Target, an SH3b domain-containing protein from Streptomyces termitum: MAVKYYPVAPGYRLNVRSGPGTHYPVVRVLAEGATVPVHCQKPGEWVTGPYGTSCVWDSIGAGQYVSDSYVRTGSDGYVAPRCA

Starting binder, a nanobody (VHH) of 124 residues: QVKLEESGGGSVQTGGSLRLTCAASGRTSDILIVGWFRQAPGKEREFVSGIIWSGGSTGYADSVKGRFTISRDNAKNTVDLQMNSLKPEDTAIYYCAAELRDYRGSVESRFQYWGQGTQVTVSS

Co-folded model of the target and the binder:
């Protein structure tokens, strides 16, 4: 029901992309200390971040994706439904 | 409905190379991602490398970048892991695993199918 919020890794600003990869345009940048609503998750480009290497991308709003490798979910699996 | 079988494990000395192969059979058209994982004695299983089945996009754990290369052979339905410059720290059982396109499993687990594992031992 309610969307869970997760923190971005401490000390990082995080690009929000229009799709699940770094070749998609950056649509905004999250400041250090941000938390994000993880609506759904889907595979995309592999990215290495502070929480490891992952191809999982988090949808945080319409047309807004961040790499899960920068989001502290506490899980190596999905923490939200897979995006349609 | 997907079966995965690893091969290519063995013993080598530090600095040596091994090539692991993950052979997929059954409904391989359902595969979205293949990953290699490893588990050393007394440690938790860790991600090593992954490849998106259709697009060939690859990822590597920091500990193996520049030394390991993952690749796919479309004709053979295999995914290989070329392991160069091996270190004693690479000693582990290596598993391949698959995530399917039509993921209907638990939210807690992405990879539904796992191989039996192949031992890699790197001596000093």
């Amino acid at each position: 029901m309610a969307v869970k919020y997760y923190p971005v890794a401490p000390g990082y600003r995080l690009n929000v992309r229009s799709g699940p990869g770094t070749h998609y345009p950056v649509v905004r940048v999250l400041a250090e200390g941000a938390t994000v609503p993880v609506h759904c998750q889907k595979p995309g480009e592999w990215v290495t971040g502070p929480y490891g290497t992952s191809c999982v991308w988090d949808s945080i709003g319409a047309g807004q994706y961040v790499s899960d490798s920068y989001v502290r979910t506490g899980s190596d699996g999905y923490v939200a439904p897979r995006c349609a | 409905q997907v079966k995965l079988e690893e091969s290519g494990g063995g013993s080598v000395q530090t600095g040596g190379s091994l090539r692991l192969t993950c052979a997929a059979s059954g409904r391989t058209s359902d595969i979205l991602i293949v990953g290699w994982f490893r588990q050393a004695p007394g440690k938790e299983r860790e991600f090593v490398s992954g490849i998106i089945w259709s697009g060939g996009s690859t990822g590597y754990a920091d500990s193996v970048k520049g030394r390991f290369t993952i690749s796919r052979d479309n004709a053979k339905n295999t995914v290989d892991l070329q392991m160069n410059s091996l270190k004693p720290e690479d000693t582990a059982i290596y598993y391949c695993a698959a995530e399917l396109r039509d993921y209907r499993g638990s939210v807690e687990s992405r990879f539904q199918y796992w191989g039996q594992g192949t031992q890699v031992t790197v001596s000093s």

The site lay mostly in target loops, across P43 to V56 and S75 to R82. Numbering is sequential along each chain and does not follow an antibody scheme. All structures and binding outcomes here were computed, and none was measured in an experiment.

In the starting model, binder I33 and F47 rested against target W46, and binder L32 against target P43. Binder S57, Y60 and K65 formed hydrogen bonds with target W46, T53 and T48, respectively. The binder's CDR3 loop gathered around target Y78 and R82, with binder E99 and Y103 reaching both.

Round 1 changed G to N at position 59, in CDR2. The prediction was that this binder should bind far less avidly than the running best, the starting design. G59 had only grazed target W46 and T53, and with asparagine the binder could not be placed reliably. Glycine has no side chain and permits unusual backbone angles, so the mutation may have crowded the interface or strained CDR2. G59 was retained.

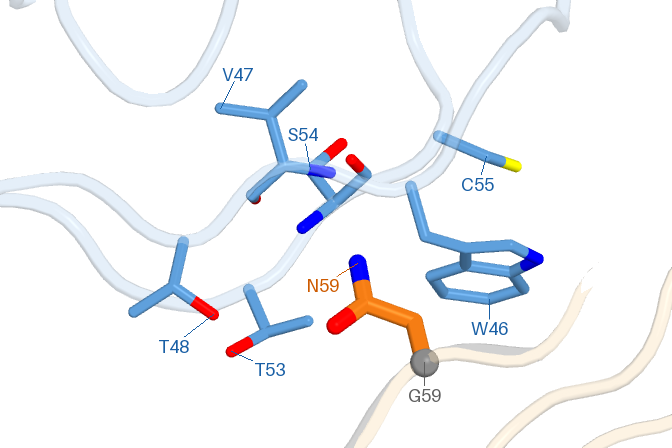
G to N at position 59, with the variant laid onto the earlier pose, showing the old residue in gray, the new side chain in orange and target residues including W46, T48 and T53 in blue. In every panel, a dashed line is a polar contact in that particular model; the text goes by what most predictions agree on, which may be fewer bonds.

Round 2 combined G to Y at position 59 with R to L at position 101, in CDR3. If tested, the pair was expected to come out far behind the running best. R101 had bonded to target R82 through its backbone, but the variant gave no dependable arrangement to compare. The mutations were not separated, although round 1 made a side chain at position 59 the likelier cause. Both were dropped.

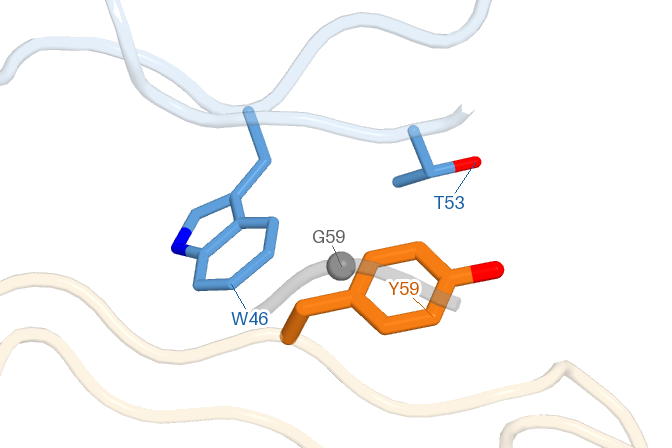
G to Y at position 59, with target W46 and T53.

Round 3 changed S to N at position 106, in CDR3. Its predicted effect on binding, relative to the running best, was essentially nothing. The serine had made no lasting contact with the target, whereas the longer asparagine reached target A80. A polar amide against a small methyl group probably offered little, and S106 stayed.

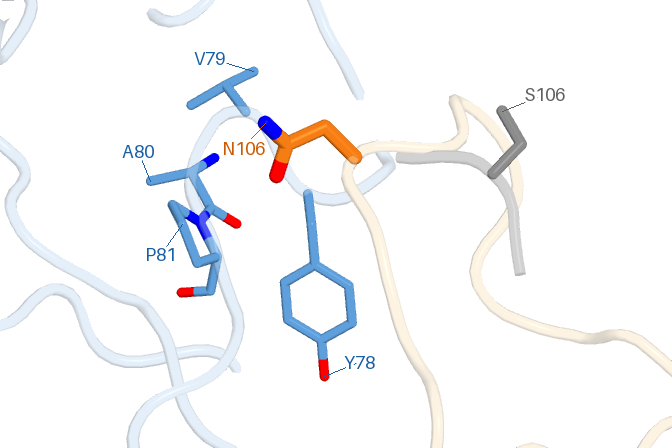
S to N at position 106, with the old binder laid onto the new pose beside target Y78, V79, A80 and P81.

Round 4 paired L to Y at position 100 with R to L at position 110, both in CDR3. The variant's modelled binding underperformed the running best. The backbone of L100 had bonded to target R82, and R110 had lain against target V56, G77 and Y78. No trustworthy pose emerged afterward. Leucine may have been too short to replace the arginine, or tyrosine too bulky at position 100, but the round could not distinguish these. Neither was kept.

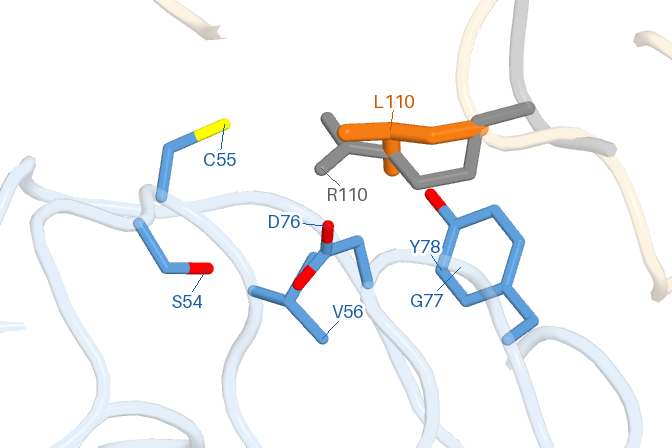
R to L at position 110, with target residues including V56, D76, G77 and Y78.

Round 5 changed R to E at position 110 alone. The variant was predicted to lose a great deal of affinity against the running best. Its placement was too uncertain to read new contacts. Glutamate shortened the side chain that had covered target V56, G77 and Y78, and reversed its charge near target D76. A need for arginine's reach, perhaps helped by its positive charge, would fit both replacements. R110 remained.

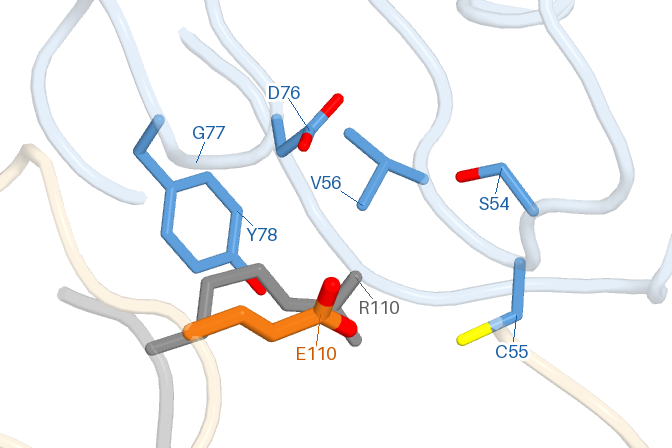
R to E at position 110, with target residues including V56, D76, G77 and Y78.

Round 6 combined I to L at position 52, in CDR2, with V to Y at position 107, in CDR3. Together the changes increased the binder's computed affinity over the running best. Position 52 only brushed target G44 and W46 with either residue. Y107 preserved valine's main-chain hydrogen bond and contact with target Y78, while its other contacts moved from target V79 to A80 and P81. Elsewhere, binder S57 now bonded to the backbone of target W46, where before it had used its own backbone. The ring's longer reach across a nonpolar stretch was a plausible explanation, though this round isolated neither mutation. Both entered the running best.

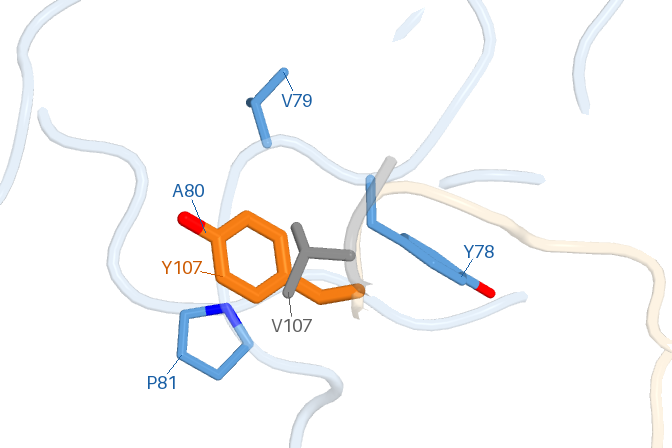
V to Y at position 107, with target Y78, V79, A80 and P81.

Round 7 changed R to K at position 101. By prediction, the binder with lysine should bind about as avidly as the running best. The backbone bond from position 101 to target R82 survived, although the one from binder L100 disappeared. A contact made through the main chain probably depended little on which side chain was attached. R101 was left in place.

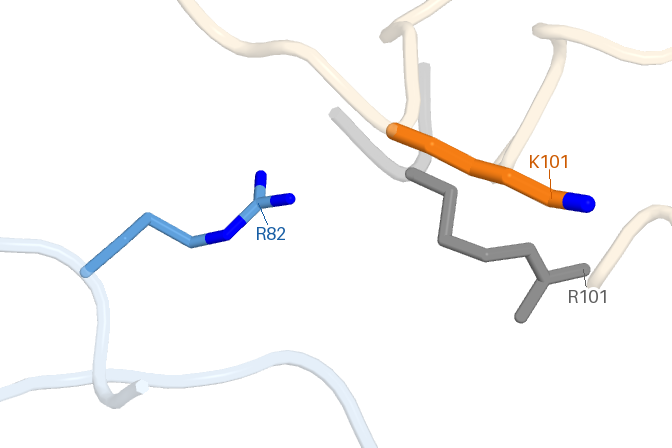
R to K at position 101, with target R82.

Round 8 combined L to I at position 52, a reversion, with Y to M at position 107. In a test, this variant was expected to come out about level with the running best. I52 still only skimmed target G44 and W46, and binder S57 returned to its original bond. M107 leaned on target V79 and gave up the tyrosine's contacts, including the main-chain bond to target Y78. Since this variant differed from the start only at position 107, it suggested that a larger hydrophobic residue there was enough for the earlier gain. The running best kept L52 and Y107.

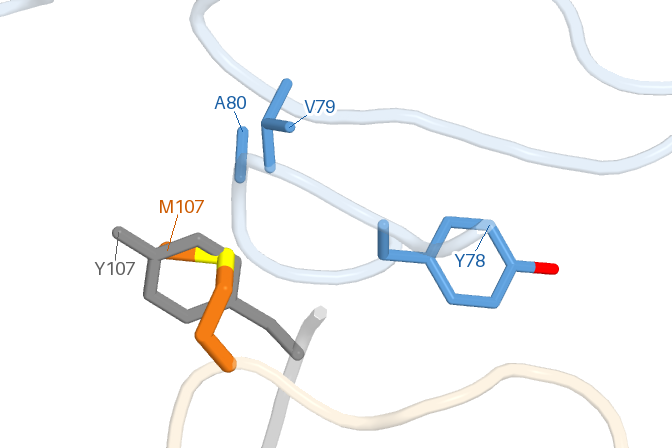
Y to M at position 107, with the old binder laid onto the new pose beside target Y78, V79 and A80.

Round 9 changed S to M at position 57, in CDR2. What this did to predicted binding, relative to the running best, was reduce it. Methionine still touched target E45 but lacked serine's hydrogen bond to the backbone of target W46. Binder Y60 and K65 also lost their bonds to target T53 and T48, and binder I33 lost contact with target C55. The small hydroxyl side chain seemed to help seat this whole side of the interface, and it was retained.

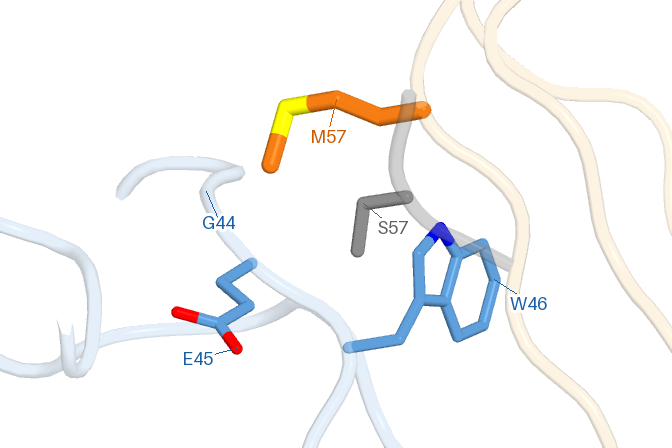
S to M at position 57, with target G44, E45 and W46.

Round 10 changed L to G at position 100. The variant's computed binding outperformed the running best. Glycine maintained the backbone bond to target R82, and binder L32 lost its contact with target P43, so the contacts did not explain the gain. Removing the side chain may have let CDR3 settle more comfortably. G100 was carried forward with L52 and Y107.

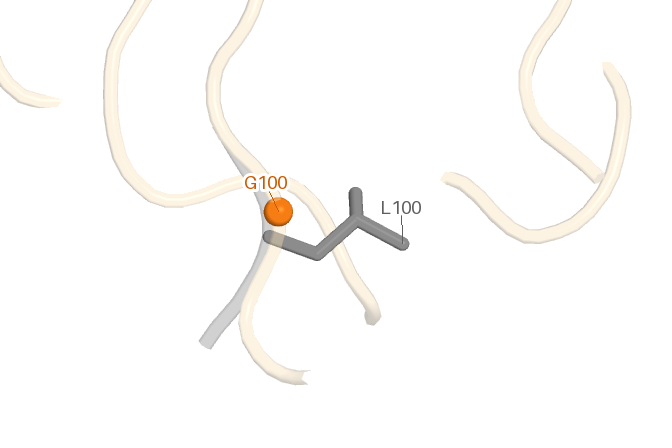
L to G at position 100, with no target residue near enough to be drawn.

Round 11 changed Y to R at position 103, in CDR3. The variant was expected to lose affinity compared with the running best. The tyrosine had lain against target Y78 and R82, an aromatic ring and a cation that both make good partners for a ring. Arginine still touched R82 but lost Y78 and brought like charges close together. Repulsion and the missing ring probably both contributed. Y103 stayed.

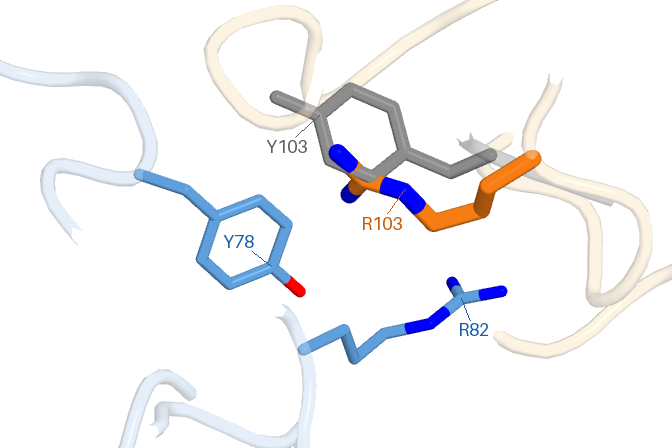
Y to R at position 103, with target Y78 and R82.

Round 12 changed R to E at position 101. The change did not appreciably alter the binder's predicted affinity from that of the running best. Glutamate made the same backbone bond to target R82 and formed no salt bridge with it. With arginine, lysine and glutamate faring alike, charge at this position appeared unimportant. The mutation was not adopted.

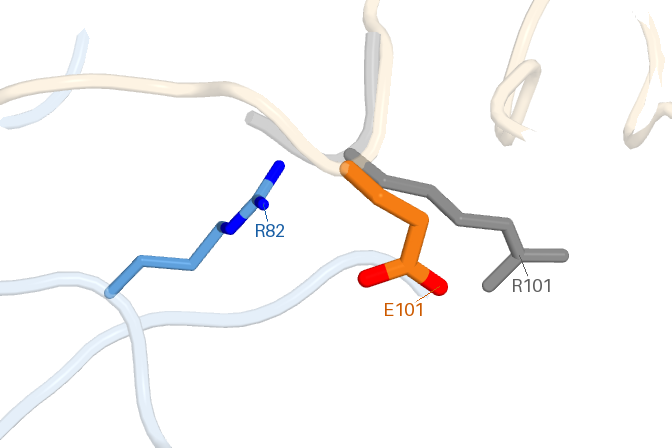
R to E at position 101, with target R82.

Round 13 paired E to Q at position 99 with Y to I at position 103, both in CDR3. This binder was predicted to bind far less avidly than the running best. E99 had formed a salt bridge with target R82 while touching and hydrogen bonding to target Y78, and Y103 had rested against the same residues. The variant found no reliable position on the target. Losing the charge and the ring together probably undid this cluster, but their shares could not be assigned. Both mutations were discarded.

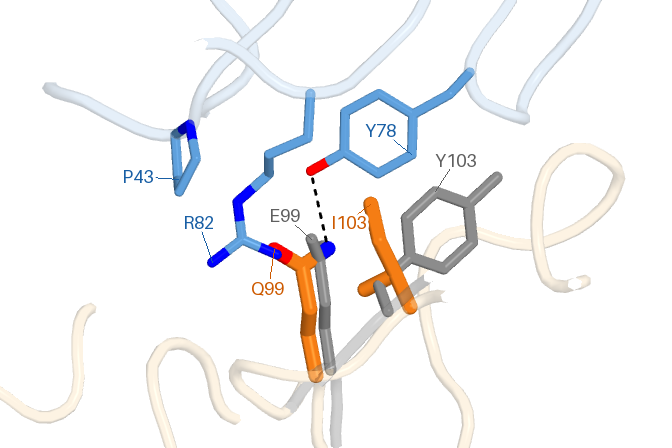
E to Q at position 99 and Y to I at position 103, with target P43, Y78 and R82.

Round 14 changed S to D at position 57. If tested, it was expected to come out behind the running best. Aspartate kept the bond to the backbone of target W46, added one through its own backbone and pressed against that residue, but lost serine's contact with target E45. The cost of placing a carboxylate near the acidic E45 may have outweighed the additions. Taken with methionine, this pointed to a preference for a small, neutral, polar residue. S57 remained.

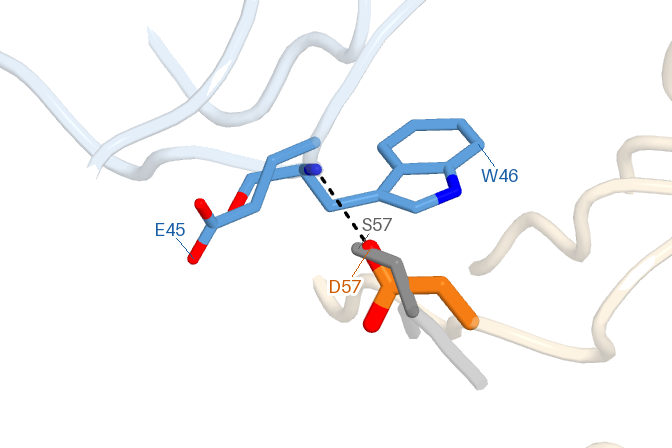
S to D at position 57, with target E45 and W46.

Round 15 changed I to V at position 33, in CDR1. Its modelled effect was to improve binding relative to the running best. Valine, shorter by one carbon, held the contacts that isoleucine by then made with target P43, W46 and C55. Binder L52 now also settled against target W46. The smaller residue may have allowed a closer fit around the tryptophan. V33 joined the running best.

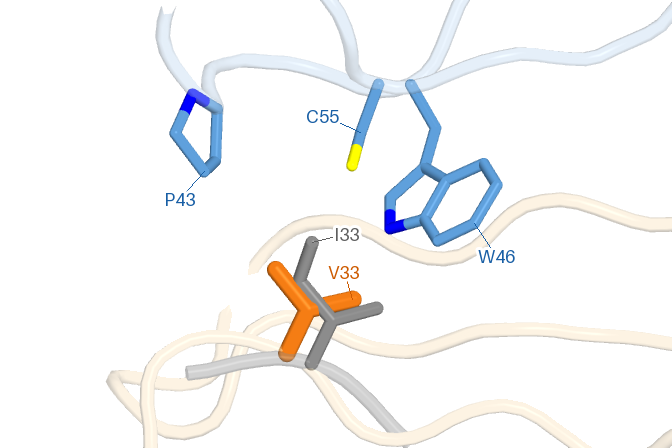
I to V at position 33, with target P43, W46 and C55.

Round 16 changed E to D at position 108, in CDR3. The variant's predicted binding roughly paralleled the running best. Glutamate had made only glancing contact with target S75, G77 and Y78, and aspartate did the same with G77 and Y78. Shortening a peripheral side chain while keeping its charge apparently mattered little. E108 was kept.

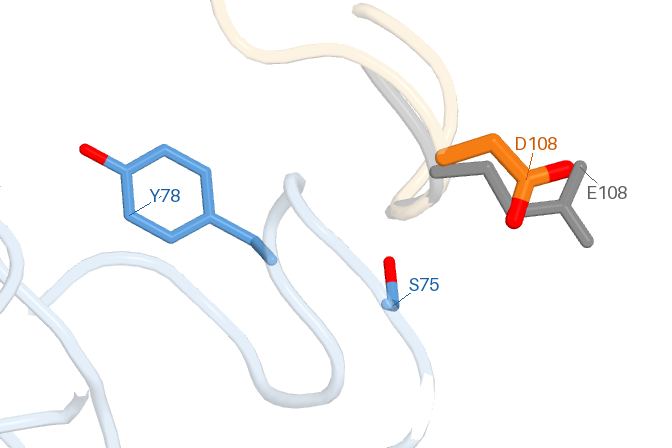
E to D at position 108, with target S75 and Y78.

The best design overall came from round 15: QVKLEESGGGSVQTGGSLRLTCAASGRTSDILVVGWFRQAPGKEREFVSGILWSGGSTGYADSVKGRFTISRDNAKNTVDLQMNSLKPEDTAIYYCAAEGRDYRGSYESRFQYWGQGTQVTVSS

It carried I to V at position 33, I to L at position 52, L to G at position 100 and V to Y at position 107. It was predicted to bind far better than the starting design, and its interface was modelled with confidence.

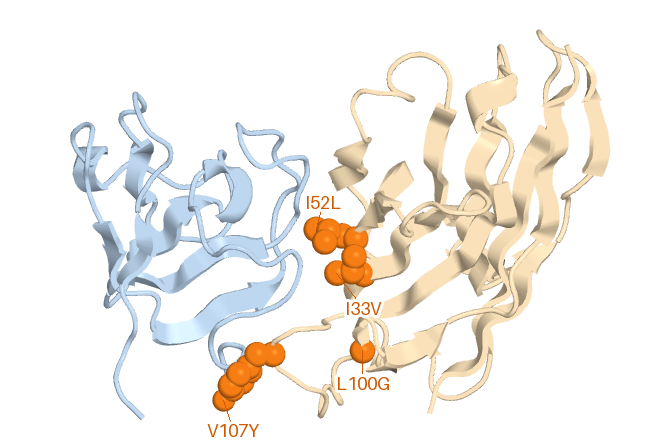
The whole final complex, with the target in pale blue, the binder in pale orange and the side chains that differ from the start as orange spheres.

Around target W46, the predictions favored a close fit built from modest side chains. Binder V33, F47 and L52 supplied the hydrophobic contact, with valine preferred to isoleucine at position 33 and no separate benefit shown for leucine at 52. Serine suited position 57 better than a long nonpolar or an acidic residue, and both variants that replaced G59 fared far worse. Framework residues Y60 and K65 added hydrogen bonds, although they, like F47, were never varied.

Around target Y78 and R82, the predictions favored an aromatic ring at binder position 103, arginine at 110, glycine at 100 and a large hydrophobic residue such as tyrosine or methionine at 107. The acidic E99 appeared worth preserving for its salt bridge, though it was never changed alone. Binder positions 101, 106 and 108 tolerated the single mutations tried without gaining from them. The changes to avoid, by these predictions, were a side chain at 59, bulk or negative charge at 57, a positive charge at 103 beside target R82, and an acid in place of binder R110.